# Reading a designed binder against a phage connector protein

The target is a phage gp6-like head-tail connector protein from Rhodobacterales, and the binder is a small helical protein of 89 residues.

Target sequence: MALQVSDLKSHLKIDFNDDDLELDRMLSAATTHAERYLRRDFATEYPGGLPNPIEVAIMQHAASMYRFRETASTSSVTEVHMGWRELLSTYRVFS
Starting binder: SEVEEVEKMFDELFKMVKKIKSKKEKDRFIDKLVKLARAIVRALAGSEADSPPFKKYLKKFKRQLEGMSVAQLAYLLMLLEMDFNEIFN

This is the structural model for those sequences.
């Protein structure tokens, strides 16, 4: 069974729903991070569900992202990140 | 490949950021993060990564990073990886 936002919320001891979309995005990013690090396509290689060590690694990475967001997000970080995304968007345009 | 090189750089930077304990180590991390930004643009847009407008952007980018705490740099690294994964996945 794939990791769910409810699993991440339980790990972080969150009992509110306000951050569910952000947590889902972080969980997806952590999963992709793990796929790239292990050089595996999880859907193909683990159709019945992920091994526990991989799930733990994904959970820990996503939880770390959430905790850093809560303590490190500032206007200066946001400004740099938005500028980076704007730059990348000019290069992503198909030619 | 250029994408695989970027992936390796992310892995290294995530390990480094957890171990920063000095200004020298922070400065080294920032230098590597600037190299990561260039590597991403090279993978996305080739020689544009060497263009004068992009070099000017990177100088501003680096100065902005120098003003950040280690925690802020760690969070930015995570955001850059999310963006990279969205583009190249």
């Amino acid at each position: 069974m794939a990791l769910q936002v409810s699993d991440l919320k339980s790990h972080l001891k969150i009992d509110f729903n306000d951050d569910d979309l952000e947590l889902d995005r972080m969980l997806s990013a952590a999963t992709t991070h793990a796929e790239r690090y292990l050089r595996r396509d999880f859907a193909t290689e683990y159709p019945g569900g992920l091994p526990n060590p991989i799930e733990v690694a994904i959970m820990q990475h996503a939880a770390s992202m959430y905790r850093f967001r809560e303590t490190a997000s500032t206007s200066s970080v946001t400004e740099v990140h938005m500028g980076w995304r704007e730059l990348l968007s000019t290069y992503r345009v198909f030619s | 490949s250029e994408v695989e090189e970027v992936e390796k750089m992310f892995d290294e930077l995530f390990k480094m950021v957890k171990k920063i304990k000095s200004k020298k180590e922070k400065d080294r991390f920032i230098d590597k993060l600037v190299k990561l930004a260039r590597a991403i643009v090279r993978a996305l847009a080739g020689s544009e990564a060497d263009s004068p407008p992009f070099k000017k952007y990177l100088k501003k980018f680096k100065r902005q990073l120098e003003g950040m705490s280690v925690a802020q740099l760690a969070y930015l690294l995570m955001l850059l990886e999310m963006d990279f994964n969205e583009i190249f996945n």

Every structure here, and every verdict on binding, is computed from a modelled interface; nothing has been measured.

1. Start on the binder's helix 4, where Tyr75 lies against the target's Phe68, Arg69, Ala72, Ser73 and Val77. On helix 3, binder Phe54 touches target Leu87. What happens if the variant F54Y/Y75W gives the first a hydroxyl and the second a larger ring system? The modelled interface deteriorates, and the starting design remains the current lead. The model finds no reliable placement for the variant, so its new contacts cannot be read. Tryptophan's extra bulk may suit the space around Tyr75 poorly, but the pair cannot be separated.

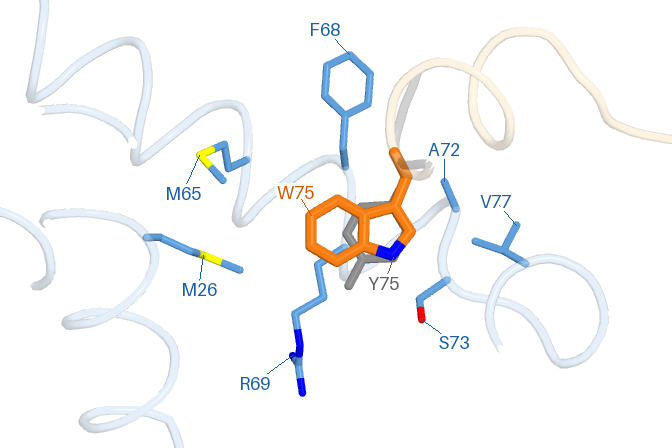
Close-up of Y75W, with the old side chain gray, the new one orange and target residues Met26, Met65, Phe68, Arg69, Ala72, Ser73 and Val77 blue. In every panel, a dashed line is a polar contact in that particular model; the text goes by what most predictions agree on, which may be fewer bonds.

2. Stay on helix 4. Binder Gln72 hydrogen-bonds to target Thr74 and touches Val77, Glu81 hydrogen-bonds to His33, and Ile87 rests on Leu88 and Arg92. Does Q72N/E81Q/I87R change the picture? Hardly: predicted binding stays about level, and none of the three is carried forward. Asn72 keeps only Val77, Gln81 loses its steady contact, and Arg87 keeps Leu88. The binder also shifts, and helix 1 gives up contacts with Arg36, Tyr37 and His33. So many losses would suggest a decline, and the contacts do not explain why none is predicted.

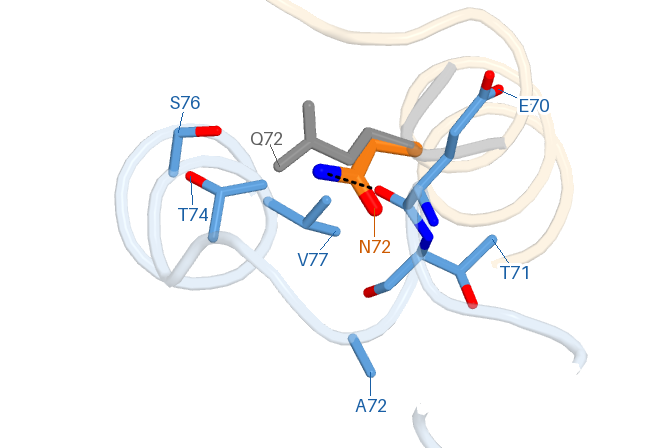
Close-up of Q72N, the old binder laid onto the new pose, with target residues Glu70, Thr71, Ala72, Thr74, Ser76 and Val77.

3. Binder Ala45, on helix 2, touches target Tyr91. Met68, in the loop before helix 4, touches Val77 and Val80. Can the interface take a large ring at the first and a polar amide at the second, as in A45Y/M68N? The predicted effect is negative, and the lead stands. No dependable pose emerges to show where the new side chains go. One plausible factor is that asparagine is polar where methionine met two nonpolar valines.

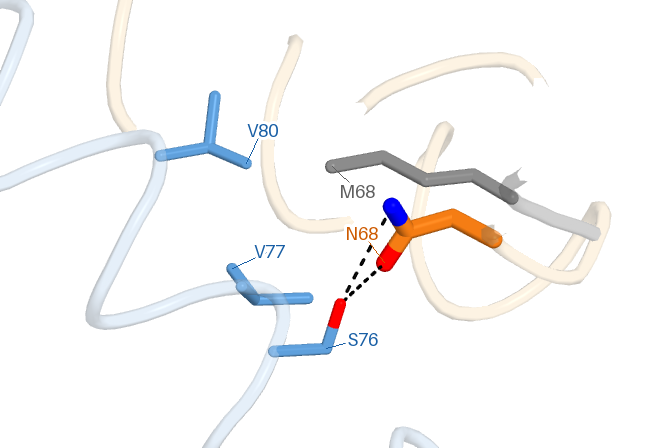
Close-up of M68N, with target residues Ser76, Val77 and Val80.

4. Binder Met78, on helix 4, spreads over target Ser64, Met65 and Phe68, while Asn85 touches Thr32 and hydrogen-bonds to Arg36. What does M78S/N85E do, trimming one side chain and charging the other? The variant is predicted to boost binding, and both substitutions are carried into the new current lead. Ser78 keeps only Met65, but Glu85 forms a salt bridge with Arg36 and reaches Ala29, Thr32 and His33. On helix 1, Glu4 gains a salt bridge with Arg39, while Asp11 exchanges Tyr37 for a hydrogen bond to His33. A negative charge facing Arg36 is the likeliest help, though the two substitutions were not tried apart.

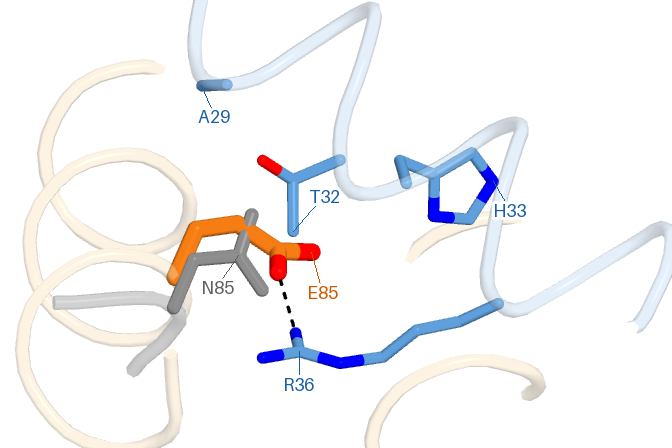
Close-up of N85E, with target residues Ala29, Thr32, His33 and Arg36.

5. In this lead, binder Tyr75 meets target Phe68, Arg69, Thr74 and Val77. Asp83, also on helix 4, forms salt bridges with Arg25 and Arg85 and a hydrogen bond to His81. How much rests on the ring and the charge, if Y75V/D83S removes both? Enough, it seems, for the modelled interface to deteriorate, so the lead is unchanged. The variant's pose is too uncertain to give contacts. Serine has no charge to offer the two arginines, which probably contributes.

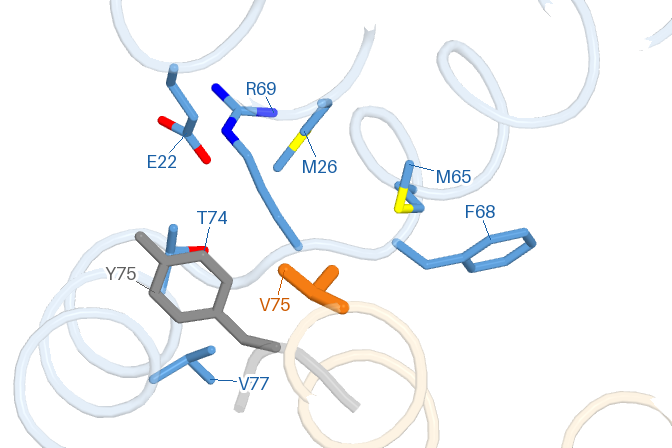
Close-up of Y75V, with target residues Glu22, Met26, Met65, Phe68, Arg69, Thr74 and Val77.

6. On helix 2, binder Ile40 sits against target Trp84, and Leu44 against Leu88, Tyr91 and Arg92. Could this face carry charges instead, as in I40D/L44K? The answer is a steep predicted loss of binding, and neither substitution is kept. No trustworthy pose remains. The likely reason is that charged groups fit badly against a surface made largely of nonpolar and aromatic side chains.

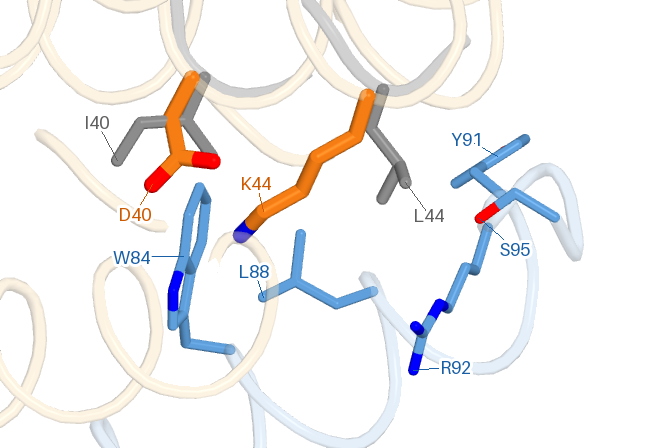
Close-up of I40D and L44K, with target residues Trp84, Leu88, Tyr91, Arg92 and Ser95.

7. Binder Glu48, in the loop after helix 2, touches target Tyr91, and Leu76 on helix 4 covers Val77, Val80 and His81. What follows from E48R/L76Q? Binding is predicted to diminish, and the lead holds. Arg48 still touches Tyr91, whereas Gln76 keeps only Val80. Elsewhere, Lys18 loses Phe68, Ala71 loses Ala72, and Gln72 loses a hydrogen bond to the backbone of Ser73. Glutamine's polar end is probably a poor substitute for leucine beside the valines.

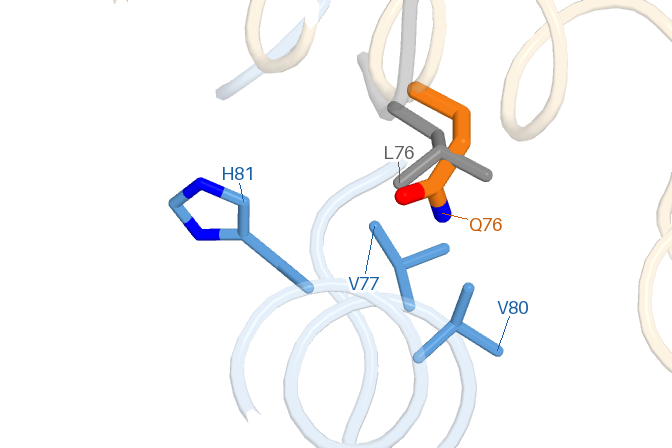
Close-up of L76Q, with target residues Val77, Val80 and His81.

8. Now a gentler pair, E48D/Y75F. Binder Glu48, still on target Tyr91, becomes one carbon shorter, and Tyr75, against Phe68, Arg69, Thr74 and Val77, loses only its hydroxyl. Is that small enough to pass unnoticed? Apparently not: the predicted effect is negative, and both changes are dropped. The pose is again unreliable. Since the lead shows no hydrogen bond from Tyr75, its contacts do not explain the result.

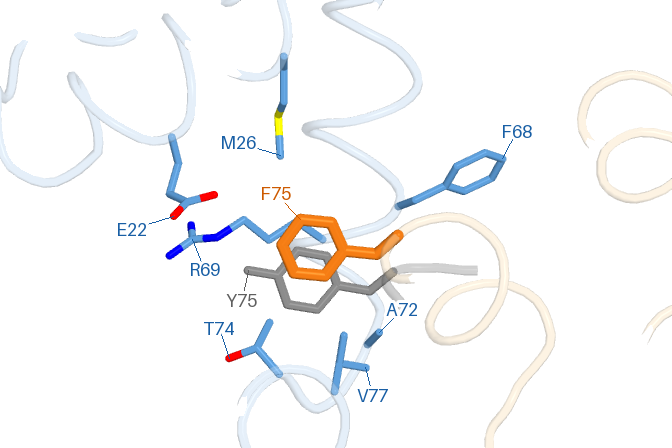
Close-up of Y75F, with target residues Glu22, Met26, Phe68, Arg69, Ala72, Thr74 and Val77.

9. Binder Lys8, on helix 1, has no steady partner. On helix 4, Gln72 hydrogen-bonds to target Ser76 and the backbone of Ser73 and touches Val77, while Leu80 rests on Trp84. What if K8E/Q72E/L80I brings in two negative charges and reshapes one nonpolar side chain? The modelled interface improves, and all three substitutions join the current lead. Glu8 forms a salt bridge with Arg39, Glu72 hydrogen-bonds to Thr74 and keeps Val77, and Ile80 stays on Trp84. Asp11 loses its hydrogen bond to His33. The new charge pairing at Arg39 is a reasonable explanation, but the three arrived together.

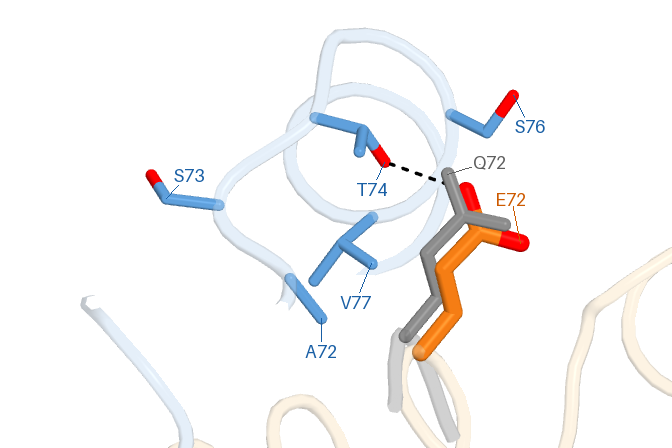
Close-up of Q72E, with target residues Ala72, Ser73, Thr74, Ser76 and Val77.

10. Binder Ala74, on helix 4, touches target Phe68, and Asn89, at the chain's end, only grazes Thr32 and Arg36. Is there room for a longer side chain at 74 and a shorter one at 89, as in A74Q/N89S? The variant is predicted to bind less well, so the lead survives. Gln74 still meets Phe68, and Glu86 gains a salt bridge with Arg85, but Ser89 finds no steady partner. On helix 1, Glu7 loses His33 and Phe14 loses His61. Extra bulk at 74 may disturb the fit.

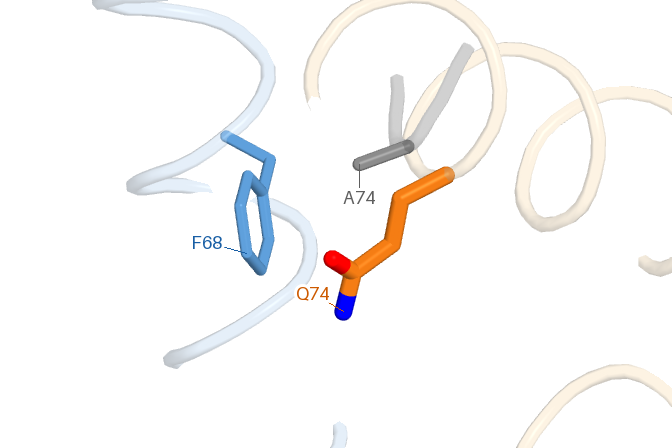
Close-up of A74Q, with target residue Phe68.

11. Binder Val3, on helix 1, touches target Arg36. On helix 4, Ser78 touches Met65 and Glu86 forms a salt bridge with Arg25. What becomes of the interface under V3I/S78D/E86D? It deteriorates badly in the model, and nothing is carried forward. No pose is firm enough to interpret. Aspartate's charge beside nonpolar Met65 is one suspect, but this variant alone cannot single it out.

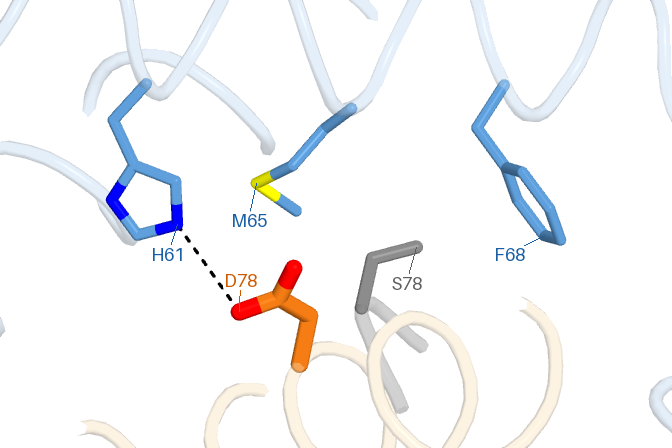
Close-up of S78D, with target residues His61, Met65 and Phe68.

12. Return to two familiar places: binder Met68, on target Val77, and Ala74, on Phe68. Would a ring at the first and a charge at the second, M68Y/A74E, serve any better? Far from it; the predicted effect is strongly negative, and the lead is untouched. The contacts are lost to an uncertain pose. Glutamate's charge is an unlikely match for Phe68, though M68Y may share the blame.

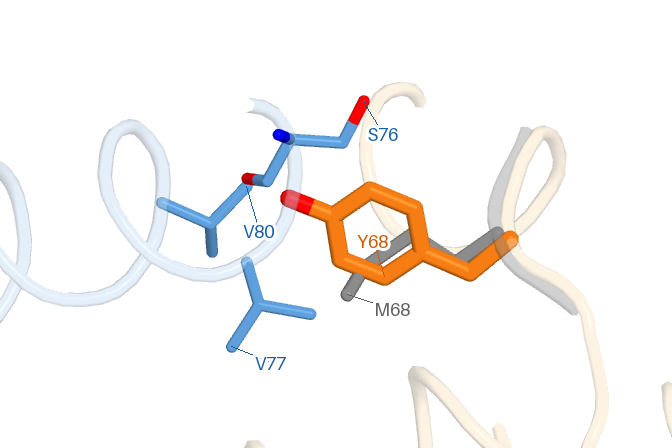
Close-up of M68Y, the variant laid onto the earlier design's pose, with target residues Ser76, Val77 and Val80.

13. Binder Asp11, on helix 1, touches target Tyr37. Ser78 touches Met65, and Asp83 holds Arg25 and Arg85 through salt bridges and His81 through a hydrogen bond. What does D11K/S78D/D83F do with this arrangement of charges? Predicted binding falls sharply, and the lead stays put. The model offers no pose worth reading. Phenylalanine cannot supply the charge that faced two arginines, which may account for part of the fall.

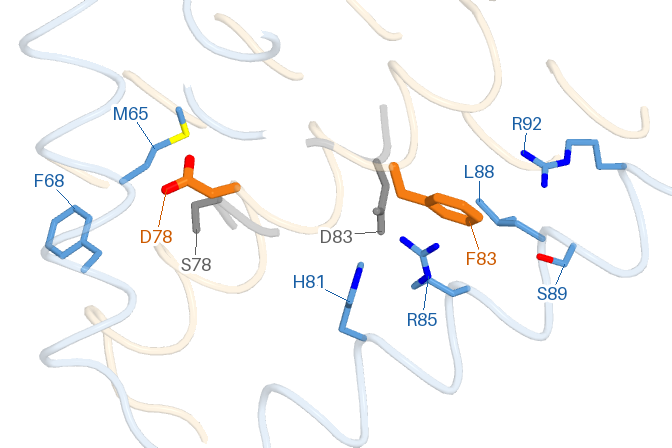
Close-up of S78D and D83F, with target residues Met65, Phe68, His81, Arg85, Leu88, Ser89 and Arg92.

14. Suppose the polarity stays low but the sizes change: A74L/L79G. Binder Ala74 touches target Phe68, and Leu79, also on helix 4, touches His81. Does the interface tolerate the exchange? The model predicts a severe loss, and both substitutions are set aside. Leu74 has no steady contact, and Gly79 reaches His81 only through a backbone hydrogen bond. Glu7 also loses His33, and Phe14 loses Phe68. Glycine has no side chain to replace leucine's nonpolar surface, a likely part of the cost.

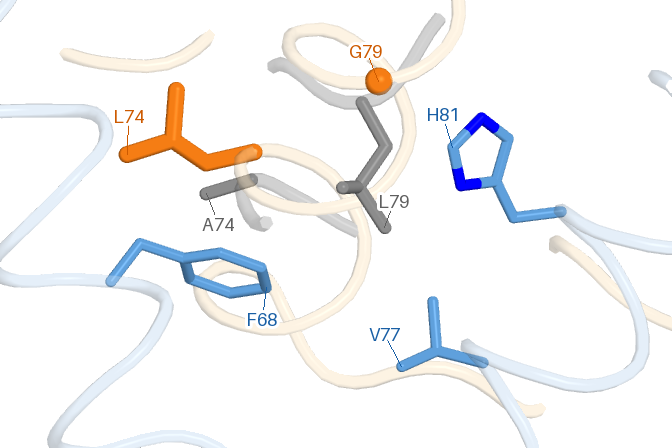
Close-up of A74L and L79G, with target residues Phe68, Val77 and His81.

15. Binder Val3 rests on target Arg36, and Ala71, at the start of helix 4, makes only marginal contact with Thr71 and Ala72. What might V3I/A71E add? The predicted effect is positive, and both substitutions enter the current lead. Ile3 stays on Arg36, while Glu71 now settles against Thr71. Against that, Leu76 loses Val77 and Ile87 loses Arg92. Glutamate's greater length probably helps it reach Thr71, but these modest contact changes do not fully explain the gain.

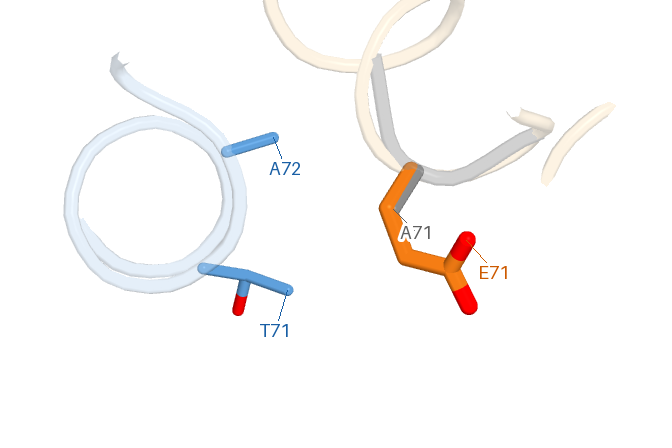
Close-up of A71E, with target residues Thr71 and Ala72.

16. What if two acids change length but keep their charge, as in D11E/E86D? Binder Asp11 touches target Tyr37, and Glu86 forms a salt bridge with Arg25. Binding is predicted to strengthen, and this variant becomes the current lead. Glu11 keeps Tyr37 and adds a hydrogen bond to His33, while Asp86 retains its salt bridge. The longer acid at 11 probably reaches more of the target, although the two substitutions were not separated.

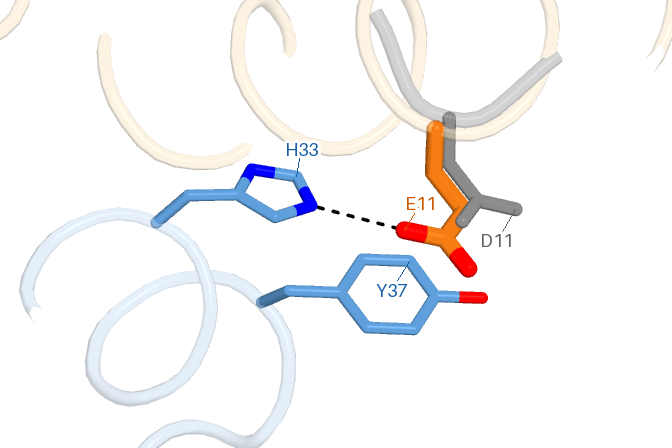
Close-up of D11E, with target residues His33 and Tyr37.

17. Binder Glu11 now hydrogen-bonds to target His33 and touches Tyr37, and Glu72 hydrogen-bonds to Thr74 while touching Thr74 and Val77. Are these acids replaceable by neutral side chains, as in E11N/E72V? The modelled interface deteriorates severely, and the lead keeps both glutamates. No dependable pose shows what replaces their contacts. Losing two negative charges is a plausible cause, but the shares of 11 and 72 remain unknown.

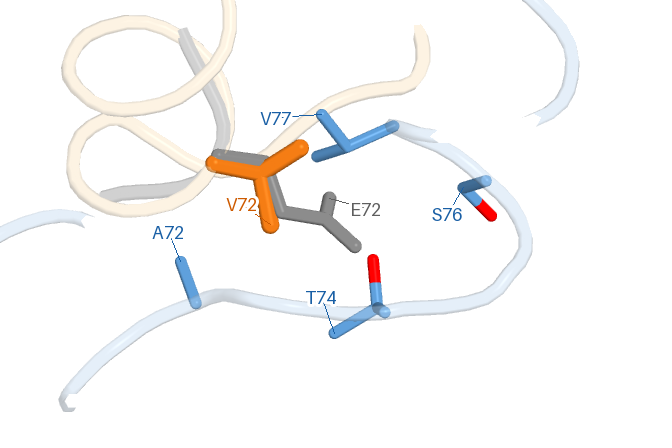
Close-up of E72V, the variant laid onto the earlier design's pose, with target residues Ala72, Thr74, Ser76 and Val77.

The best design overall is therefore the lead from the D11E/E86D variant. It differs from the start by V3I, K8E, D11E, A71E, Q72E, M78S, L80I, N85E and E86D, and its predicted binding is far better.

Final binder: SEIEEVEEMFEELFKMVKKIKSKKEKDRFIDKLVKLARAIVRALAGSEADSPPFKKYLKKFKRQLEGMSVEELAYLLSLIEMDFEDIFN

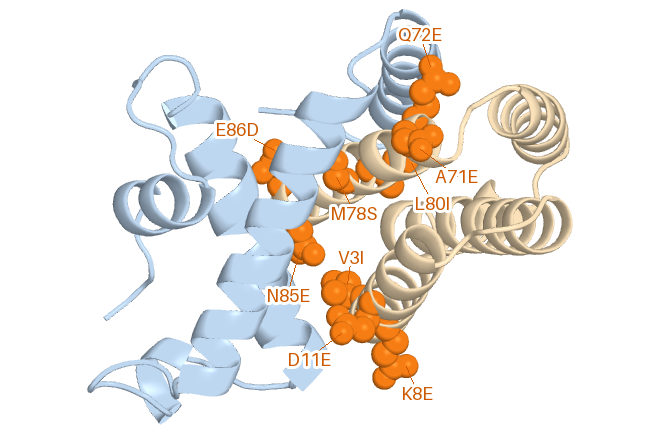
The whole final complex, with the target pale blue, the binder pale orange and the side chains that differ from the start shown as orange spheres.

What does this target want from a binder? The predictions favor acids facing its basic patches. Binder Glu4 and Glu8 pair with Arg39, Glu7 and Glu85 with Arg36, Asp83 with Arg25 and Arg85, and Asp86 with Arg25. Glu11 serves His33 and Tyr37. Both replacements of Asp83 accompany losses, as do lysine and asparagine at 11.

They also favor a nonpolar face on helices 2 and 3, where Ala37, Ile40, Val41, Leu44, Ala45, Phe54 and Tyr57 cover Trp84, Leu87 and Tyr91. On helix 4, the predictions favor keeping Tyr75, Leu76 and Leu79, with a small alanine at 74: glutamine, glutamate and leucine there all appear in weaker variants. Met68 in the preceding loop also looks worth keeping.

What should be avoided? Charges at 40 and 44 head the list, followed by aspartate at 78. S78D appears in two sharp losses, and its partners in one of them, V3I and E86D, later appear in improved variants, which makes it the stronger suspect. At 72, glutamate sits in the best design, asparagine came with little change and valine with a large loss. Because every variant combined substitutions, these remain leanings to test one at a time.